Researcher: The site on this bacterial cupin domain-containing protein includes an exposed strand edge. A binder has to satisfy its backbone hydrogen-bonding groups while fitting a mix of greasy, polar and charged side chains around it.

The target sequence is: GVKLMPHRHPEDRVYTVISGVFYIGVGEEFDDGKLEAHPPGAVVVLPGGTPHFHWAKSGEYVTQVTAIGPLGLEYLDPEDDPRNA

The starting minibinder, 94 residues long, is: MKEFRVPKDEPGIRQIQFEYYPDKDSDKVKVKLIFRGYAIYFDVPRSELLKALRILLLRILKSFKSEDPVEEIVEFLEKEGIKVLDISEAELLQ

Structure prediction before any mutation:
């Protein structure tokens, strides 16, 4: 499944898991062992500036993201940014 | 009305993003809703925000894999009396 390498957002975010399993880890390096699994109905609060990474380990998942805008995105390693591909 | 093209069957990570822009000089909150490659801009009264977003989320889930999901959501907003201010292509900021 899709992996998003470590990145951060300036704003606080609230994730609500709609379907699938949301795997998220906190840290500056992608580490499978730090991923936490969140099933549908889970709510995850991610403070702004927190480096984190994602993996669709169990297949597609859908989340609702809510935040006070504007949203931002910065990859810790710019070469990992899919927008630069 | 523009024809909206939505990518077919993308596996992986999907998000429905709600960006809120409150304004201290207004009773309305501006909302930028991003899903399926588009941003839809509208506003909603602050007092009605949670109720409106709940109904909208349920409607988005019904339209998520339809043939014209963005158009269906725009029509839904107009039916509910919510004026769509703008629509643009957008990337999800995951």
């Amino acid at each position: 499944g899709v992996k998003l390498m470590p990145h951060r957002h300036p704003e606080d975010r609230v994730y609500t898991v709609i379907s699938g399993v949301f795997y998220i880890g906190v840290g500056e390096e992608f580490d499978d062992g730090k991923l936490e699994a969140h099933p549908p109905g889970a709510v995850v609060v991610l403070p702004g500036g927190t480096p984190h990474f994602h993996w669709a380990k169990s297949g597609e998942y859908v989340t609702q993201v809510t935040a006070i805008g504007p949203l931002g995105l910065e990859y810790l390693d710019p070469e990992d940014d899919p927008r630069n591909a | 009305m523009k024809e909206f093209r939505v990518p077919k069957d993308e596996p992986g990570i999907r998000q429905i993003q709600f960006e809120y822009y409150p304004d201290k000089d207004s009773d309305k909150v501006k909302v930028k809703l991003i899903f399926r490659g588009y941003a839809i801009y509208f506003d909603v009264p602050r007092s009605e925000l949670l109720k409106a977003l709940r109904i909208l989320l349920l409607r988005i889930l019904k339209s998520f894999k339809s043939e014209d999901p963005v158009e269906e959501i725009v029509e839904f907003l107009e039916k509910e009396g919510i004026k769509v201010l703008d629509i643009s292509e957008a990337e999800l900021l995951q």

How do they meet?

Modeller: Binder residues 12 to 22, mostly its first strand, run along target residues Y61 to P70, pairing backbone to backbone. The binder's first helix and C-terminal tail add contacts. All structures and binding effects here are computational estimates that only experiments could confirm. Each round mutates the template, the best design so far, and is compared with it.

Researcher: What do the binder mutations P11L, E19R and Y21W do?

Modeller: They are expected to reduce affinity sharply. In the template, binder E19 hydrogen-bonds to the backbone of target L71, and binder Y21 rests on target G69 and P70. The mutant has no reliable bound arrangement, so its contacts offer no explanation.

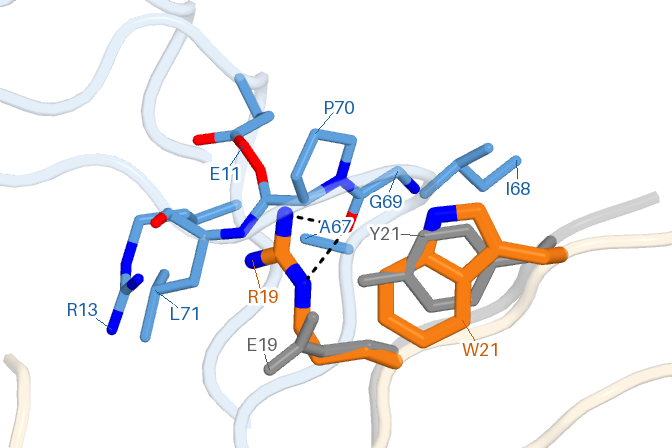
E19R and Y21W near target G69, P70 and L71, with old side chains gray, new ones orange and target residues blue. Throughout, dashed lines are the polar contacts of just the one model drawn; the text counts only contacts that most of the models share.

Researcher: And P11F, F18W and L93I?

Modeller: Expected affinity falls. Binder F11 settles against target V2, and W18 adds a hydrogen bond to target Q64 and contact with T66. In the tail, however, I93 loses leucine's links to target R13 and L73, which may outweigh those additions.

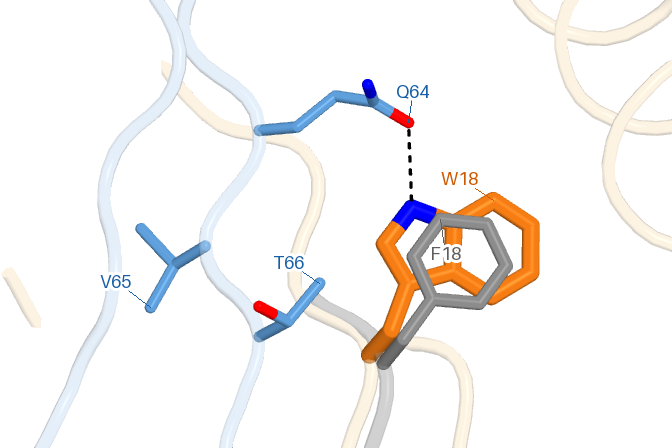
F18W beside target Q64, V65 and T66.

Researcher: What about P11A with Q17Y?

Modeller: Affinity is expected to stay about the same. The tyrosine covers target V65 and L71, as glutamine does. Binder Q15 gains a hydrogen bond to target T63, while contacts with target V2 and L73 are lost, perhaps an even trade.

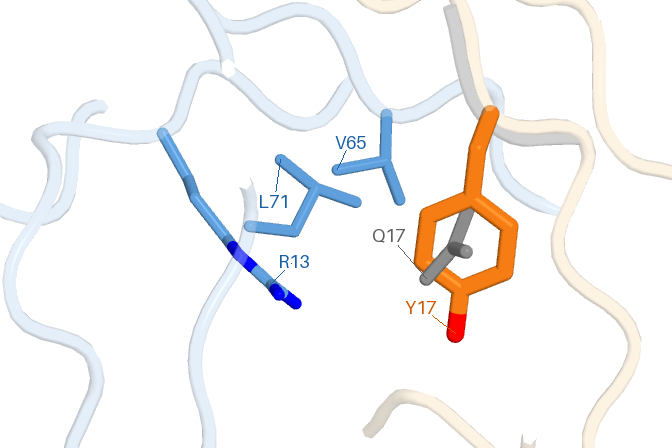
Q17Y near target R13, V65 and L71.

Researcher: How do E19D, Y21E and P22R fare?

Modeller: A large reduction in affinity is expected, with no dependable model of the complex. The original residues end the binder strand against target I68 to L71. That stretch is nonpolar, so extra charges may suit it poorly.

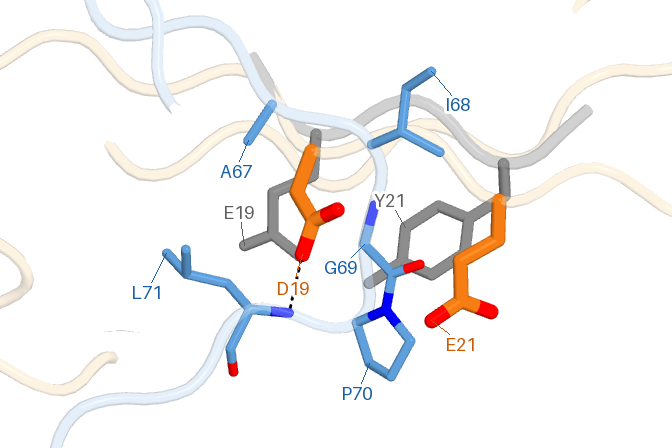
E19D and Y21E along target A67 to L71.

Researcher: What happens with Q17T and L53Q?

Modeller: This pair is expected to enhance affinity and becomes the template. Binder T17 keeps target V65 but lets go of L71, helix position 53 has no lasting contact before or after, and binder L93 loses target R13 and L73. The contacts don't explain the gain, though threonine's preference for strands might contribute.

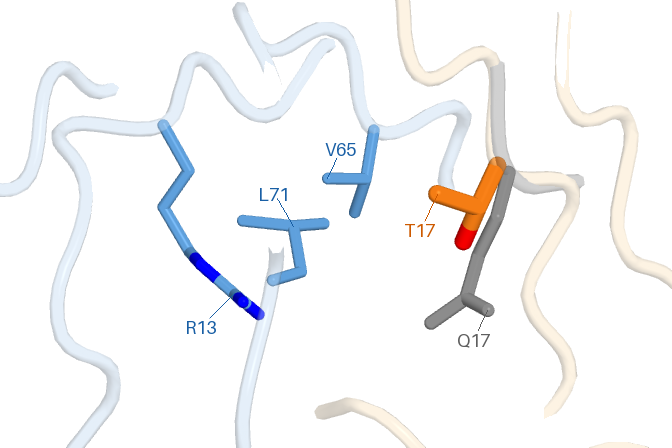
Q17T near target R13, V65 and L71.

Researcher: On that template, what about I13W, F18M and E19W?

Modeller: They are expected to reduce affinity greatly, and the binder cannot be placed reliably. All three sit on the pairing strand, where I13 nestles among target V2, L4 and Y61. The tryptophans may be too bulky.

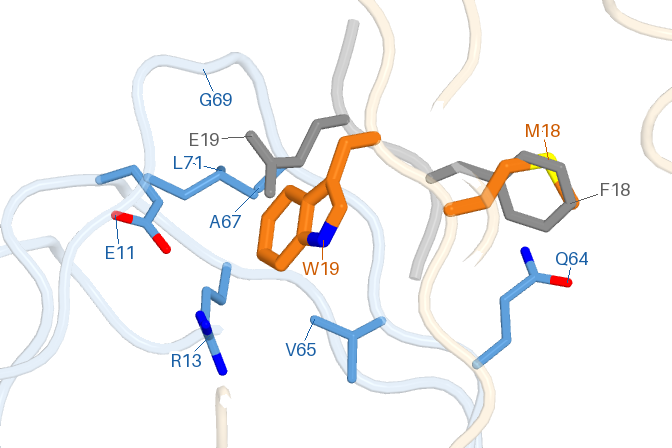
E19W and F18M near target Q64, V65, A67 and L71.

Researcher: And I16V, E19A and L57F?

Modeller: Little change in affinity is expected, so the template stays. Binder V16 preserves the backbone pairing. A19 still touches target L71 but loses the hydrogen bond, while F57 on the helix reaches target I18 as well as Q64. That contact and a salt bridge from binder K65 to target E60 may compensate.

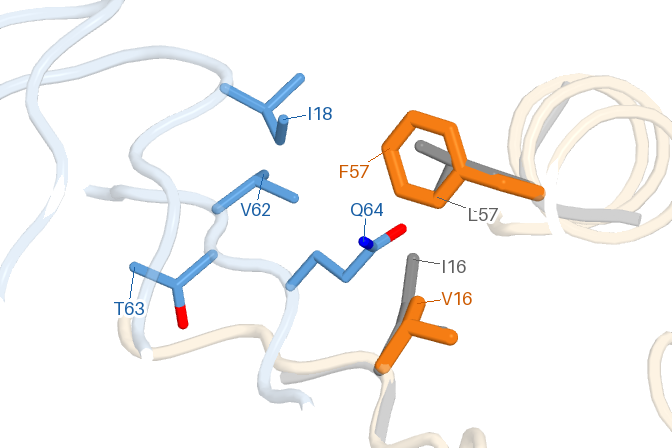
I16V and L57F among target I18, V62, T63 and Q64.

Researcher: What do E19Y and Y21L give?

Modeller: Expected affinity drops steeply. The mutations remove the carboxylate that bonds to target L71's backbone and the ring covering target G69 and P70. No trustworthy complex emerges to show which matters more.

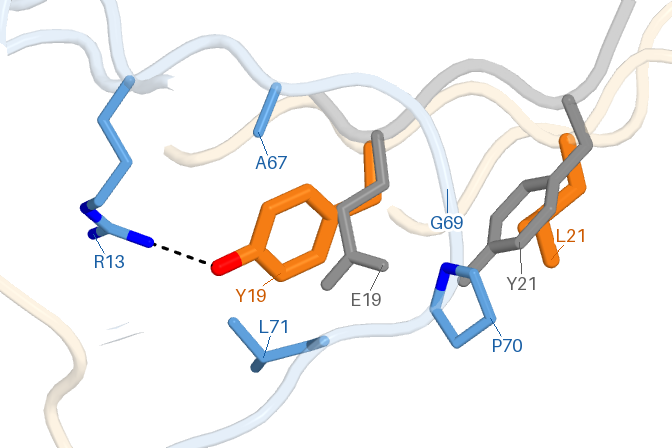
E19Y and Y21L near target G69, P70 and L71.

Researcher: How about T17V, Y21F and L57N?

Modeller: This round is expected to leave affinity roughly unchanged. Binder V17 holds target V65, and F21 still covers target G69 and P70, suggesting that the tyrosine hydroxyl is dispensable. N57 only grazes target Q64, while contacts with target E60 and L73 return elsewhere.

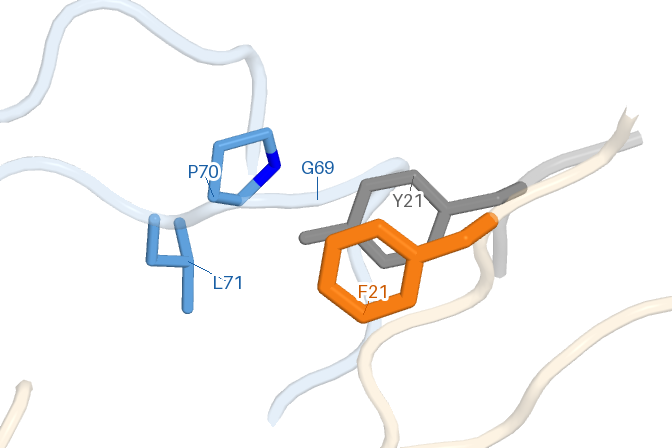
Y21F beside target G69, P70 and L71.

Researcher: And T17Q, F18W and K30T?

Modeller: Together they are expected to reduce affinity. Position 17 swaps target V65 for L71, W18 again bonds to target Q64, and position 30, on the second strand, makes no stable contact. Undoing T17 or enlarging F18 could be costly, but the contacts, mostly gains, don't settle it.

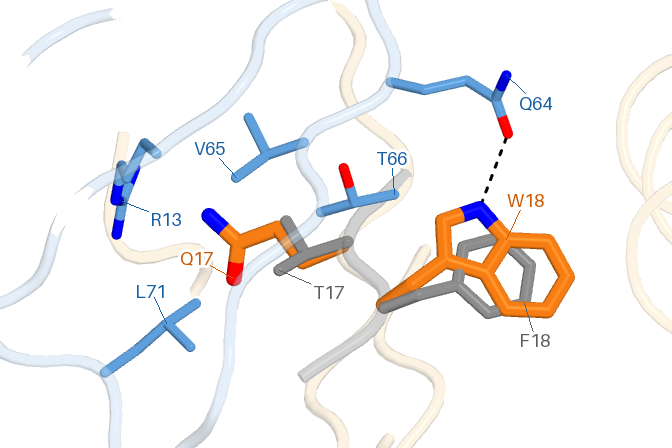
F18W and T17Q near target Q64, V65, T66 and L71.

Researcher: What follows from Q15R, Y21K and L92I?

Modeller: Affinity is expected to be much reduced. Binder Q15 lies against target V65, whereas R15 brings positive charge near target R13, probably causing repulsion. K21 keeps target P70 but loses G69, and position 92 remains marginal.

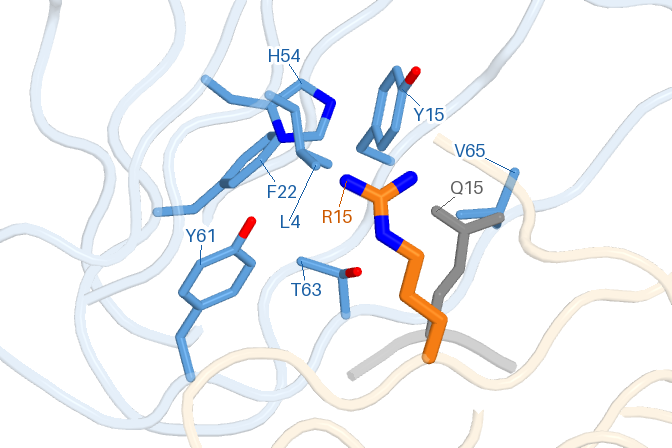
Q15R among target Y15, H54, T63 and V65.

Researcher: What about E10N, E19Q and L57I?

Modeller: These are expected to reduce affinity. Binder N10 picks up target V2, and I57 picks up target I18. At position 19, the hydrogen bond moves from target L71's backbone to G69's. An amide may be a poor substitute for the carboxylate, though that mutation isn't isolated.

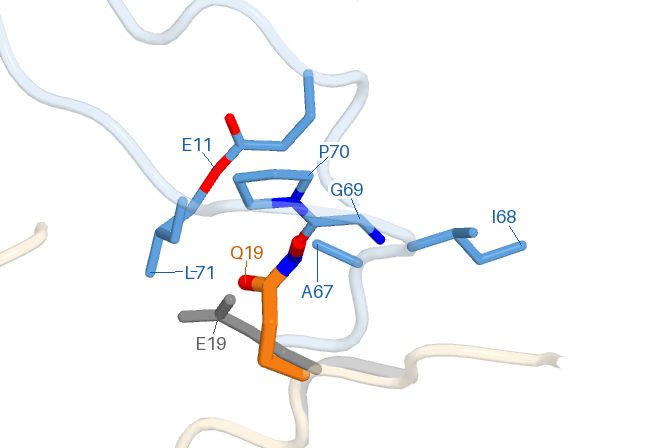
E19Q near target A67, G69 and L71.

Researcher: And Q15E, R46K and K65Y?

Modeller: Enhanced affinity is expected, and all three enter the template. Where binder K65 only brushes target E60, Y65 leans on it and forms a hydrogen bond. E15 loosens contact with target V65, but its negative charge may suit the neighbourhood of target R13. Helix position 46 has no persistent contact either way.

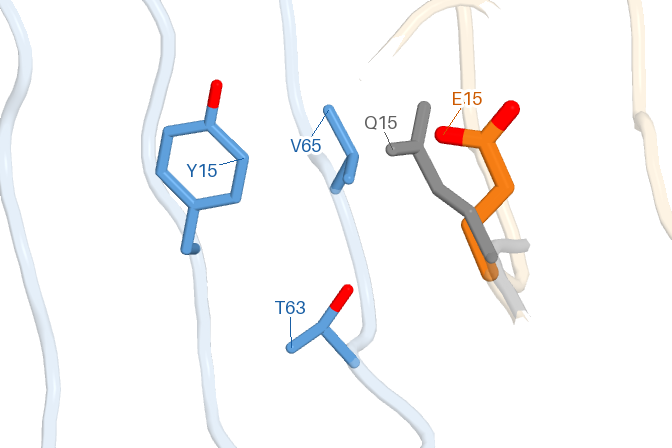
Q15E near target Y15, T63 and V65.

Researcher: How do D9E, E19Q and Y21L compare?

Modeller: They lower expected affinity. Loop position 9 stays unengaged, and L21 retains target G69 and P70. Q19 again trades the bond to target L71 for one to G69. That repeated switch is a plausible cause, as is losing the ring at 21.

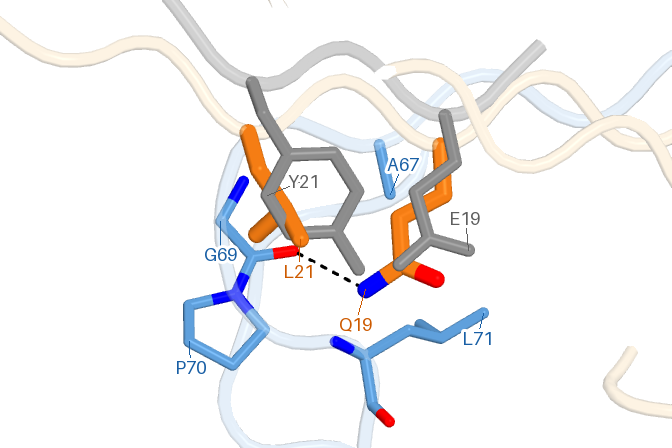
E19Q and Y21L near target A67, G69, P70 and L71.

Researcher: What do Q53K, Y65R and Q94N do?

Modeller: The expectation is reduced affinity. Binder K53 gains hydrogen bonds to target Q64 and T66, and R65 replaces tyrosine's contacts with a salt bridge to target E60. But the shorter terminal N94 loses target Y15 and T63. The new polar pairs, which must compete with water, may not repay those losses.

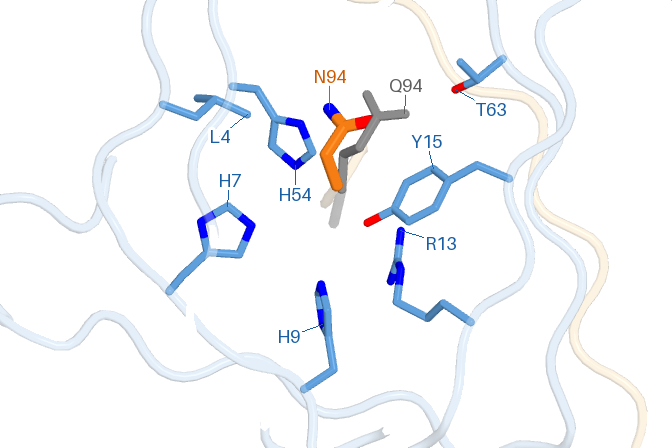
Q94N among target L4, H7, H9, Y15, H54 and T63.

Researcher: And V6Y, Y20L and L57V?

Modeller: This set is expected to enhance affinity and is carried forward. In a binder loop, Y6 reaches target V2, which valine does not. L20 keeps the backbone pairing and contact with target T66. V57 adds target I18, although F57 and I57 do so too in rounds without a gain. Salt bridges from binder E15 and E91 to target R13 and R83, respectively, also appear, so the benefit may be shared.

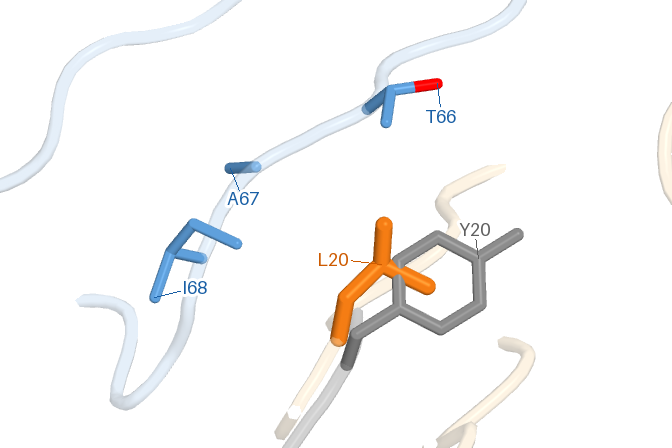
Y20L beside target T66, A67 and I68.

Researcher: What about R14N with F18I?

Modeller: It is expected to reduce affinity severely. Binder R14 lies across target E60 and V62 and forms a salt bridge with E60, which N14 replaces with a hydrogen bond. Binder I18 keeps phenylalanine's contacts. The lost charge pair is the likelier cause, though a smaller side chain at 18 could matter too.

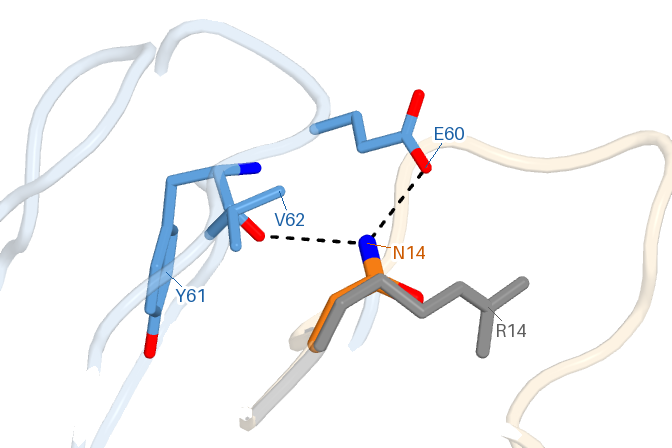
R14N beside target E60, Y61 and V62.

Researcher: How do G12M, E15Q and I16T turn out?

Modeller: Affinity is expected to decline. Binder M12 adds contacts with target V2, G59 and E60, and T16 with target Q64. However, Q15 loses the salt bridge to target R13, and binder P11 loses its backbone bond to target V2, perhaps because a side chain at 12 shifts the loop.

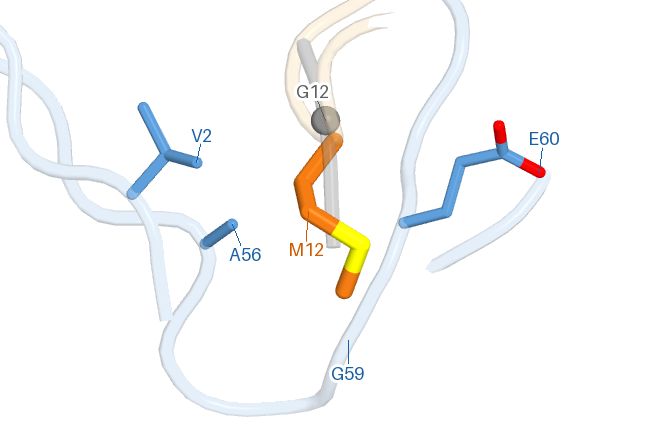
G12M among target V2, A56, G59 and E60.

Researcher: And G12D, F18W and E19I?

Modeller: Here expected affinity is strongly reduced. Binder D12 bonds to target V2's backbone, but P11 again loses its own bond there. W18 bonds to target Q64, I19 loses target G69, and binder E15 loses target R13 and V65. The strand's fit seems disturbed in several places.

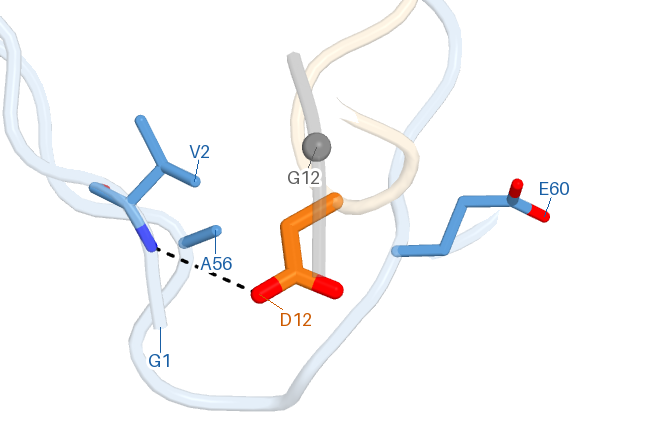
G12D near target G1, V2, A56 and E60.

Researcher: Which design is best overall?

Modeller: The template carrying V6Y, Q15E, Q17T, Y20L, R46K, L53Q, L57V and K65Y. It is expected to enhance affinity greatly over the start, and its interface is modelled with confidence.

Its sequence is: MKEFRYPKDEPGIREITFELYPDKDSDKVKVKLIFRGYAIYFDVPKSELLKAQRILVLRILKSFYSEDPVEEIVEFLEKEGIKVLDISEAELLQ

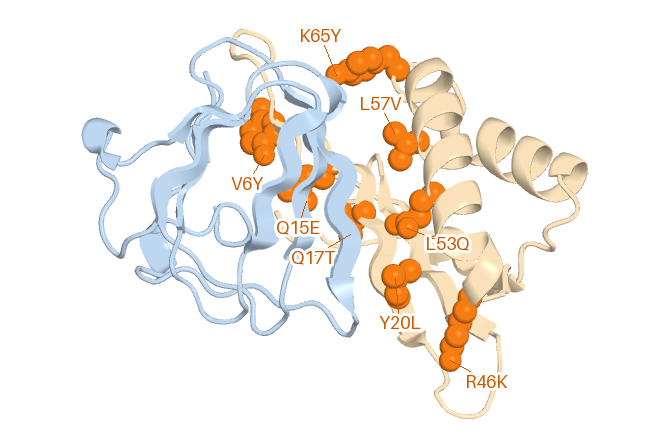
The final complex, with the target pale blue, the binder pale orange and side chains that differ from the start as orange spheres.

Researcher: So what does this target want from a binder?

Modeller: The predictions favor a strand paired to the target's edge through the backbone of binder positions 12, 14, 16, 18 and 20, with complementary charges: R14 for target E60, and E15 for target R13. Along that stretch they favor glycine at 12, moderately sized nonpolar residues at I13, F18 and L20, and a small branched residue at 17. Glutamate at 19 and tyrosine or phenylalanine at 21 suit the target's G69 to L71 loop.

Around the strand, the favored design sets Y6 against target V2, V57 and L61 against target I18, and the tail's L93 and Q94 against target L71 and L4. Binder Q53 and Y65 hydrogen-bond to target T66 and E60, respectively.

Since the mutations come in groups, single-position lessons are inferences. Still, the predictions argue against a side chain at 12, a neutral residue at 14, positive charge at 15, tryptophan at 18 and charge at 21. Among replacements for E19, only alanine appears in a round without a predicted loss. They favor preserving the strand's fit and charge pairs over simply adding contacts.